# Designing a nanobody against a DUF370 domain-containing protein

The target was a DUF370 domain-containing protein from Bacteria candidate phyla.

Target sequence: MKTLHIGQGVFFGEHEVIGIFSSISLNSDFLEKMKEERKIRNESEKQKSLALIDKKGKVLLYFSRINAGSLIKRITE

Starting nanobody, numbered sequentially: EVQLAESGGGLVEPGGSLRLSCAASGRISSIISMGWGRQAPGKQRELVATISRWGRPFYVDSVKGRFTISRDNAKNTVYLQMNSLKPEDTAVYYCNAWGGRDPDDNGVSWGQGTQVTVSS

Predicted starting complex, target first:
């Protein structure tokens, strides 16, 4: 089973990954709602990507300084 | 390169149903998720639903309970079953795929869009 390392020692199993996005691909209303519900993790001013993660039915959005293409490559190769 | 072929849009009355399809071809082995966005006139494109290659779906609140996303891995096709359609669902619906491009890209491919119009 492959794992996704998104930096700062944070890992997920491939089955937990719903999607990987660049920060500019998600609309602001969605991001604001996730922030209001306190479902954003690993917040950083220098993020390049976001991983949408399902942890036992709980959906979380993790920021990463690694770009989306590189994260996708890590879990698909 | 990933090519996305969309179909299923149309004109429907409020309360009606439509089923959108999107077939992926090309470099599909690296796709980790496929989904749908939509853009209404004068608005920004918004996420609607996404499904991972492992079958984990996600829906935005405005469509949860009315729309169902599914994936046929053998055909590399995703479907969006849209029930109980409302006028506010009127938009161009775009299929997307994450993971089907070269590592130097943004990692997303978009289809050309299919119009969905819900009108009495």
């Amino acid at each position: 089973m492959k794992t996704l390392h998104i930096g700062q020692g944070v890992f997920f199993g491939e089955h937990e990954v719903i999607g990987i996005f660049s920060s500019i691909s998600l609309n602001s209303d969605f991001l604001e709602k996730m922030k209001e519900e306190r479902k954003i993790r690993n917040e950083s001013e220098k993020q390049k990507s976001l991983a949408l993660i399902d942890k036992k039915g709980k959906v979380l959005l993790y920021f990463s300084r690694i770009n989306a293409g590189s994260l996708i490559k890590r879990i698909t190769e | 390169e990933v090519q996305l072929a969309e179909s299923g849009g149309g004109l429907v009355e409020p309360g009606g149903s439509l089923r959108l399809s999107c077939a992926a071809s090309g470099r599909i082995s690296s796709i980790i998720s496929m989904g749908w966005g939509r853009q209404a006139p004068g608005k920004q494109r918004e996420l609607v639903a996404t499904i991972s290659r492992w079958g984990r779906p996600f829906y935005v609140d405005s469509v949860k309970g009315r729309f169902t996303i599914s994936r046929d891995n053998a055909k590399n096709t995703v479907y969006l079953q849209m029930n109980s359609l409302k006028p506010e669902d009127t938009a161009v619906y775009y299929c997307n795929a994450w993971g089907g491009r070269d590592p130097d890209d943004n990692g997303v491919s978009w289809g050309q869009g299919t119009q969905v119009t819900v009108s009495s």

All structures and effects on binding described here were computed, and none was measured experimentally.

## Round 1: P103D and D105S

The binder's CDR3 mutations P103D and D105S left predicted binding about the same. P103 had only grazed target N67, G69, S70 and K73, and the aspartate grazed G69 alone. D105 had no steady partner, while the serine lightly touched target A68 and G69. Both positions seemed peripheral, and the starting sequence remained the working design.

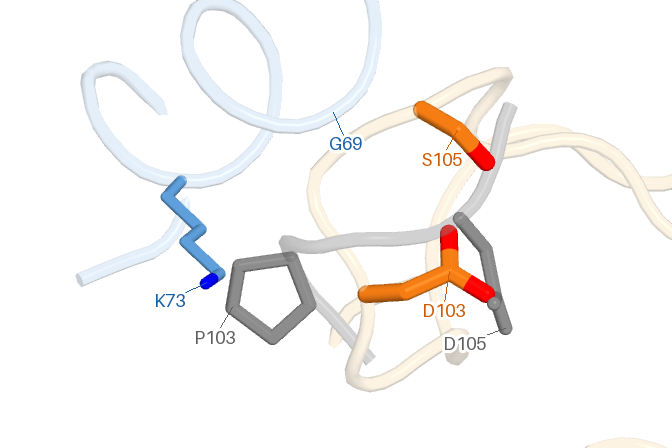
P103D and D105S near target G69 and K73, with old side chains in gray, new ones in orange and target residues in blue. The close-ups each come from a single predicted structure, whose polar contacts are dashed; the text follows the consensus of the predictions, so the two can differ.

## Round 2: S52V and F58I

The S52V/F58I variant showed greatly reduced predicted binding and was discarded. In CDR2, S52 had rested against target I18, and F58 against the hydrophobic group of target F30, L52 and V59. The variant could not be placed reliably on the target. Isoleucine may have covered that patch less well than a ring, or valine may have crowded I18.

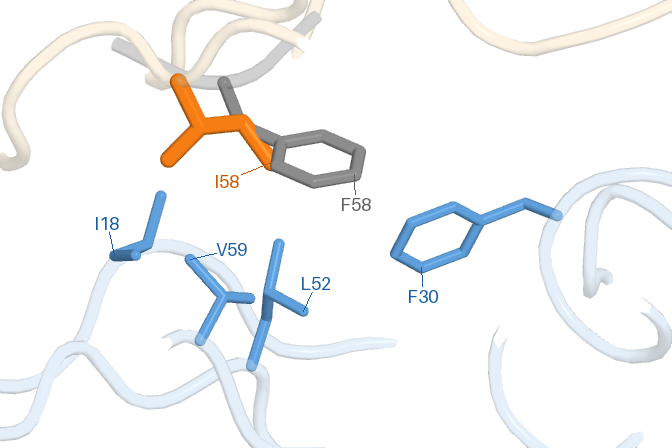
F58I beside target I18, F30, L52 and V59.

## Round 3: G99D and D105Q

Carrying G99D and D105Q, the binder was predicted to attach far less firmly, and neither was kept. G99 had brushed target I72, D105 had lacked a stable contact, and no trustworthy complex emerged for the variant. A charge beside hydrophobic I72 might have been costly, but such sparse contacts did not explain the loss.

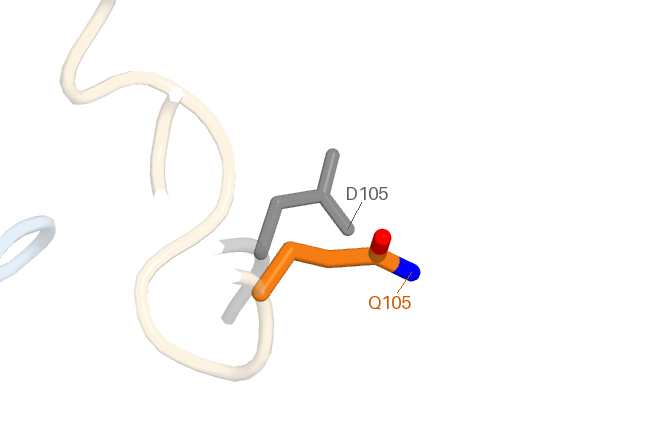
D105Q, with no target residue close enough to be drawn.

## Round 4: F58Y and W98Q

With F58Y and W98Q, predicted binding improved, and the variant became the working design. Y58 preserved the ring's contacts with target F30, L52 and V59 and added I18. In CDR3, W98 had lain against target I20, F21, S25 and I72. The smaller glutamine lay against G19 and F21 and hydrogen-bonded to the I20 backbone.

A strand with exposed backbone groups can reward a polar partner even among hydrophobic side chains. That plausibly helped here, although the two mutations were not tested separately.

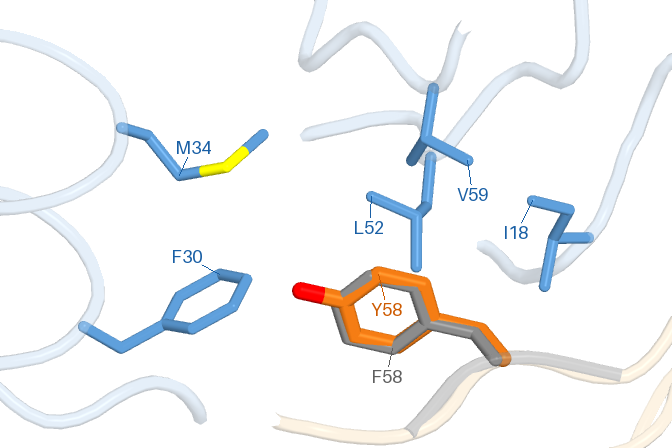
F58Y among target I18, F30, M34, L52 and V59.

## Round 5: W54R and Q98W

The W54R/Q98W variant showed a large drop in predicted binding and was rejected. Binder W54 had contacted target E14, H15 and I75, while Q98 had supplied the hydrogen bond to target I20. Arginine might have been expected to suit the acidic E14, but the variant had no dependable binding geometry. Since the starting design had accommodated W98, tryptophan there was unlikely to be the whole explanation.

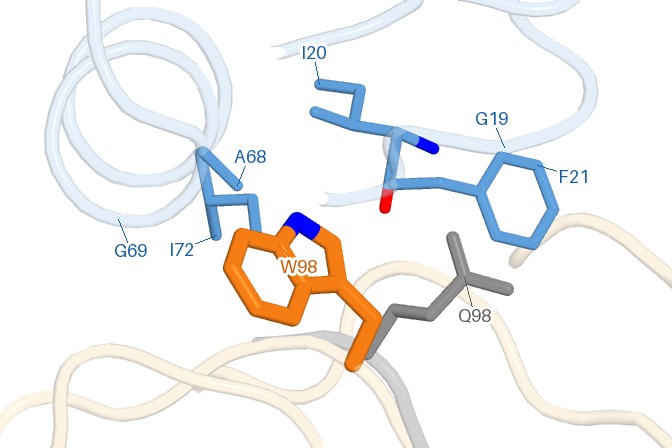
Q98W, with the variant laid onto the earlier design's pose, near target G19, I20, F21 and I72.

## Round 6: S33R and Y58F

Carrying S33R and Y58F, the binder was predicted to hold the target less firmly, so both were dropped. In CDR1, S33 had hydrogen-bonded to the backbone of target I18, whereas arginine leaned on F21. F58 retained the same partners as Y58. Elsewhere, binder R56 lost its bond to the target H15 backbone, and binder L47 lost target F30. These shifts suggested that the bulky arginine had disturbed the fit, though the missing tyrosine hydroxyl could also have mattered.

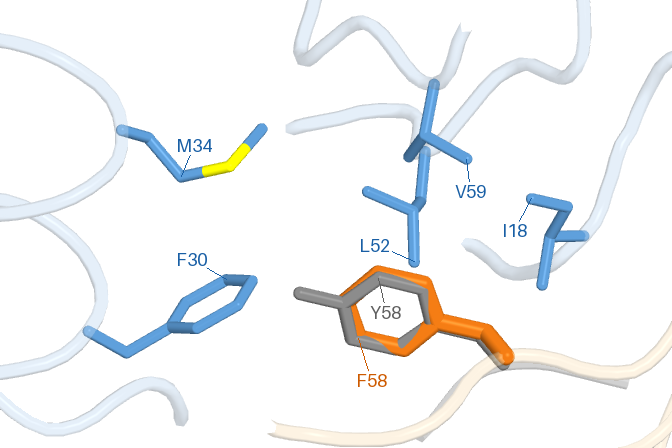
Y58F beside target I18, F30, M34, L52 and V59.

## Round 7: T50K, R56H and Q98W

Together, T50K, R56H and Q98W sharply weakened predicted binding, and the working design stood. No reliable complex was obtained. Binder T50 had sat at the edge of target I18, F21 and L52, a hydrophobic setting probably ill suited to lysine. The other mutations removed the arginine that formed a salt bridge with target D54 and the glutamine that bonded to target I20. Any of these changes could have contributed.

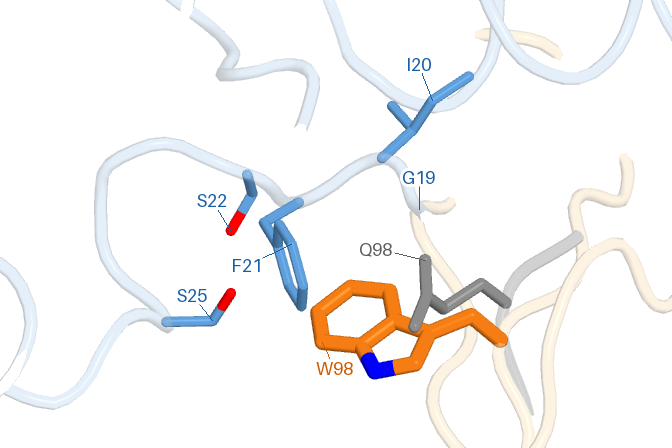
Q98W near target G19, I20, F21, S22 and S25.

## Round 8: I32F, W54T and V108I

The I32F/W54T/V108I variant showed improved predicted binding, and all three mutations were carried forward. In CDR1, I32 had contacted target I20, I72 and I75. Phenylalanine kept I75 and reached E14, V17 and T76 instead of the other two. T54 retained the tryptophan's contacts with target E14 and H15 but gave up I75. Binder position 108 remained marginal, shifting from target S25 to I20 and F21.

One reading was that shrinking residue 54 made room for the ring at 32, since both bordered target E14 and I75.

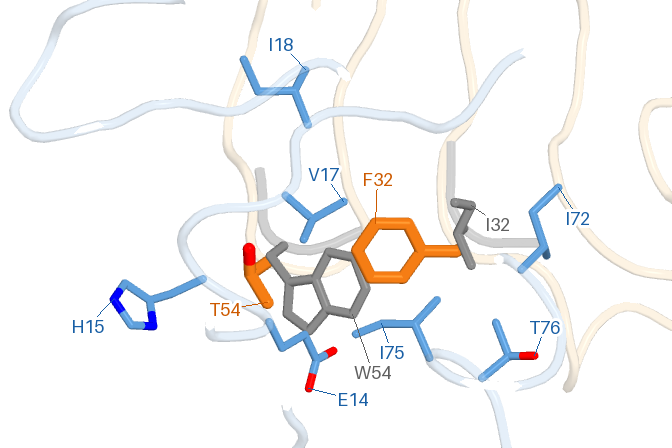
I32F and W54T near target E14, H15, V17, I72, I75 and T76.

## Round 9: S33G

Carrying S33G alone, the binder was predicted to attach more firmly, and this became the working design. Glycine gave up the serine's hydrogen bond to target I18 and made no steady contact itself. Elsewhere, binder T50 settled against target F21, while framework E46 and the L47 backbone engaged target N27. Binder F32, T54 and Y58 lost contact with target T76, H15 and I18, respectively.

The benefit therefore appeared indirect. Removing the side chain may have let the binder seat itself better, outweighing the lost hydrogen bond.

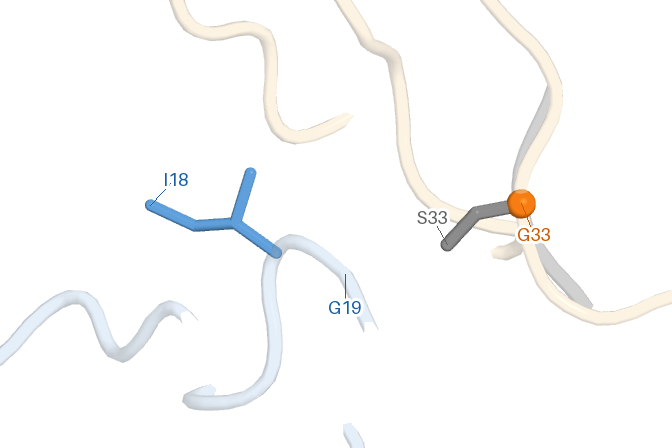
S33G next to target I18 and G19.

## Round 10: S29Y, I51K and S52G

With S29Y, I51K and S52G, predicted binding weakened, and the variant was set aside. Y29 lost the serine's faint contact with target T76, and K51, like isoleucine, only skimmed target I18. G52 exchanged the serine's packing on I18 for a hydrogen bond between the backbones. However, binder E46 and L47 let go of target N27, and L47 also left F30. Position 51 usually faces the nanobody core, so lysine may have unsettled the framework.

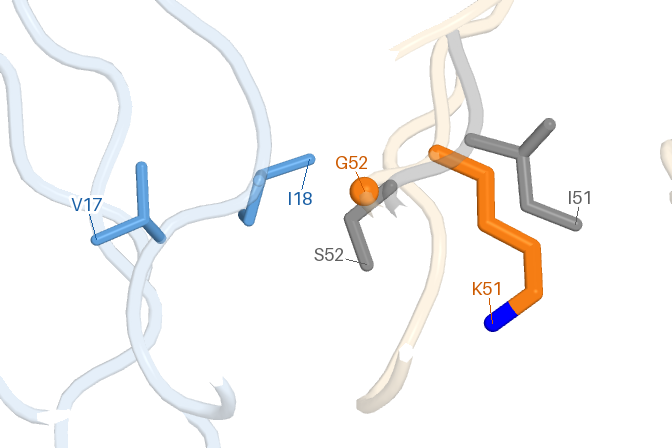
S52G and I51K beside target V17 and I18.

## Round 11: T50V, T54A and D105S

The T50V/T54A/D105S variant showed reduced predicted binding and was not retained. V50 met target F21 as threonine had, and S105 remained as loosely associated with target N67 and G69 as aspartate. A54, however, lost the threonine's contact with target E14, and neighbouring binder R53 lost its hydrogen bond to the target I75 backbone. Alanine was perhaps too small to support this part of CDR2.

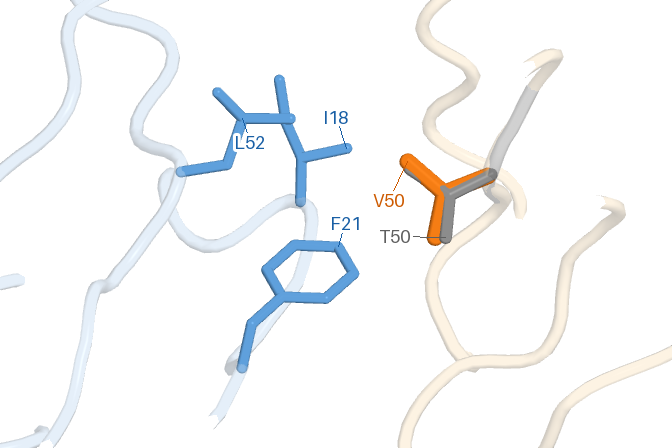
T50V near target I18, F21 and L52.

## Round 12: D105P

Carrying D105P, the binder was predicted to attach about as firmly as before, so the working design kept its aspartate. Where D105 had brushed target N67 and G69, proline nestled against N67 and formed backbone hydrogen bonds with A68 and G69. Meanwhile, the backbone bonds from binder L47 to target N27 and from binder P103 to target S70 disappeared. Gains and losses apparently cancelled.

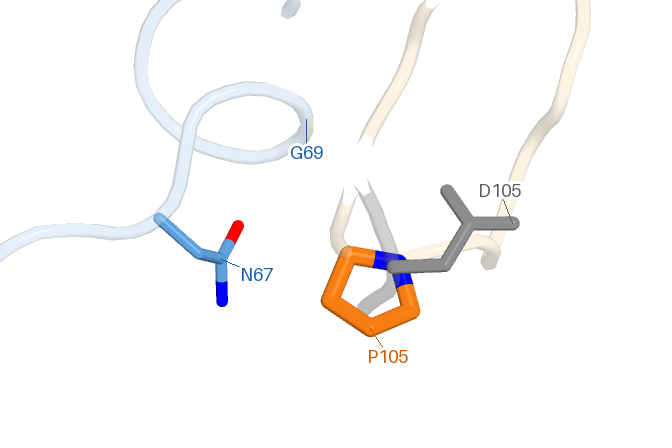
D105P beside target N67 and G69.

## Round 13: F32V and G99I

F32V with G99I greatly weakened predicted binding, and both were discarded. Valine kept target I75 and touched I72 and T76, but lost the ring's contacts with E14 and V17. I99 made only glancing contact with target G69 and I72. Hydrogen bonds from binder Q44, L47 and P103 also vanished. The shorter reach at position 32 was a plausible cause, although a branched residue at 99 might also have strained CDR3.

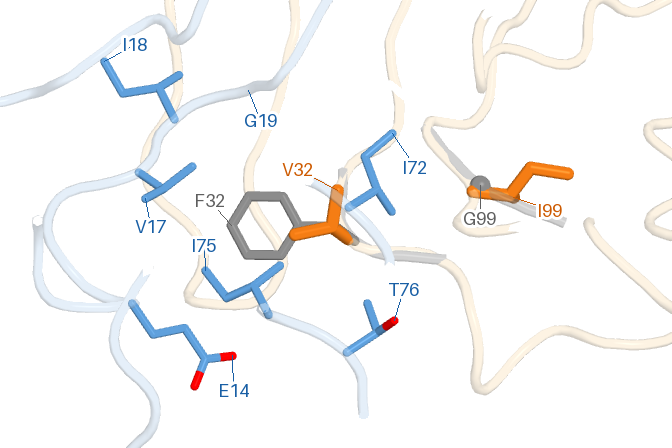
F32V and G99I near target E14, V17, I72, I75 and T76.

## Round 14: F32S and R56H

The F32S/R56H variant showed weaker predicted binding and was rejected. Serine abandoned target E14 and V17 and merely grazed I20, I72, I75 and T76. H56 preserved the bond to the target H15 backbone and touched I18, but replaced the salt bridge to target D54 with a hydrogen bond. Binder R53 also lost its bond to target I75. Poorer filling at 32 and loss of the charge pair were both plausible costs.

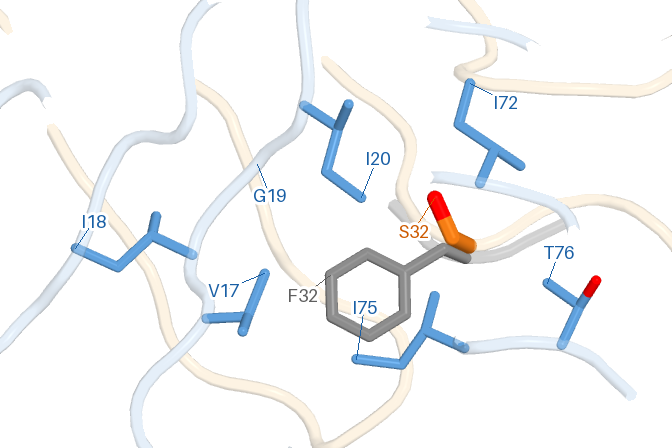
F32S near target V17, I20, I72, I75 and T76.

## Round 15: F32Y and G99N

Carrying F32Y and G99N, the binder was predicted to attach more firmly, and this variant became the working design. Tyrosine kept the ring's contacts with target E14, V17 and I75, added T76, and hydrogen-bonded to the backbones of E14 and V17. N99, like glycine, only brushed target I72, although nearby binder R101 gained a salt bridge with target E77.

The tyrosine hydroxyl offered the most direct explanation, adding polar bonds without sacrificing packing. Asparagine may also have helped by repositioning CDR3.

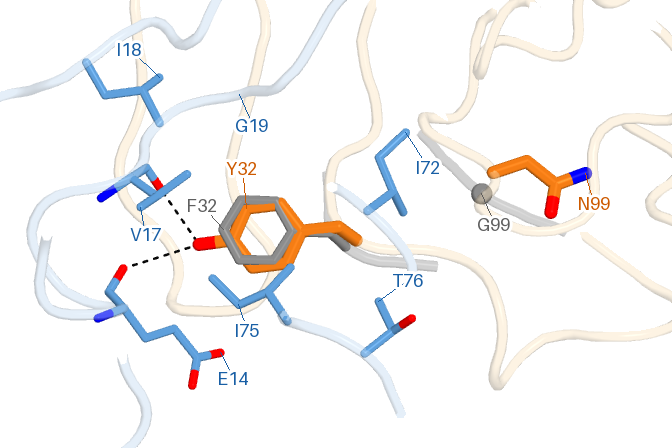
F32Y and G99N near target E14, V17, I72, I75 and T76.

## Round 16: Y32W and N99F

Y32W with N99F left predicted binding essentially unchanged, and the working design was retained. Tryptophan covered the same target residues as tyrosine and kept the bond to the V17 backbone, but not that to E14. F99 still only skimmed target I72. Binder R53 lost its bond to target I75 and R101 its salt bridge, while the P103 backbone gained a bond to target N67. The extra bulk appeared tolerated but brought no net benefit.

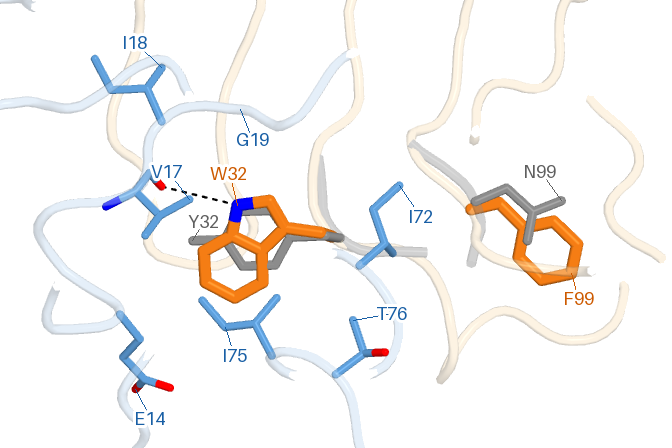
Y32W and N99F near target E14, V17, I72, I75 and T76.

## The final design and the target's preferences

The best design came from round 15 and was predicted to bind far better than the starting nanobody, with a confidently modelled interface. Its net mutations were I32Y, S33G, W54T, F58Y, W98Q, G99N and V108I.

Final sequence: EVQLAESGGGLVEPGGSLRLSCAASGRISSIYGMGWGRQAPGKQRELVATISRTGRPYYVDSVKGRFTISRDNAKNTVYLQMNSLKPEDTAVYYCNAQNGRDPDDNGISWGQGTQVTVSS

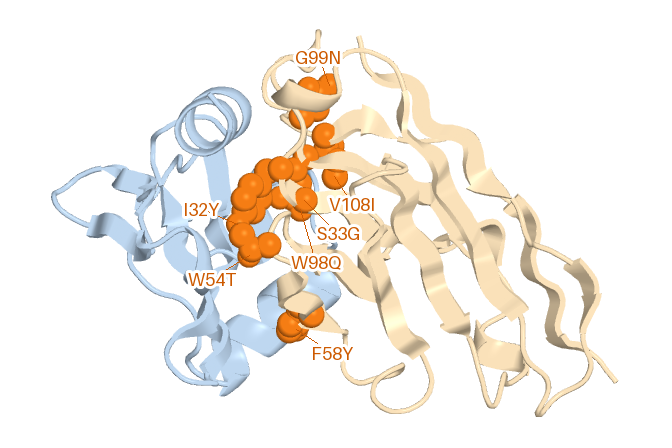
The final complex, with the target in pale blue, the binder in pale orange and side chains differing from the start as orange spheres.

The predictions favored aromatic residues at two binder positions. At 32, tyrosine or tryptophan could cover target E14, V17, I75 and T76 while bonding to the backbone. At 58, tyrosine spanned target I18, F30, L52 and V59. Along the target's I18–F21 strand, the best design used glycine at 33, small residues at 50 and 52, and a glutamine at 98 that bonded to the I20 backbone.

Charge pairs completed the modelled interface, with binder R53, R56, D61 and R101 meeting target E14, D54, K33 and E77, respectively. Threonine sufficed at binder position 54, framework residues 44, 46 and 47 engaged the target's N27–F30 stretch, and changing position 105 offered no evident gain.

The predictions disfavored variants with small residues at binder position 32, no ring at 58, histidine at 56, or long positive side chains at 33, 50, 51 or 54. Each of these appeared only alongside other mutations, so their individual costs remained uncertain.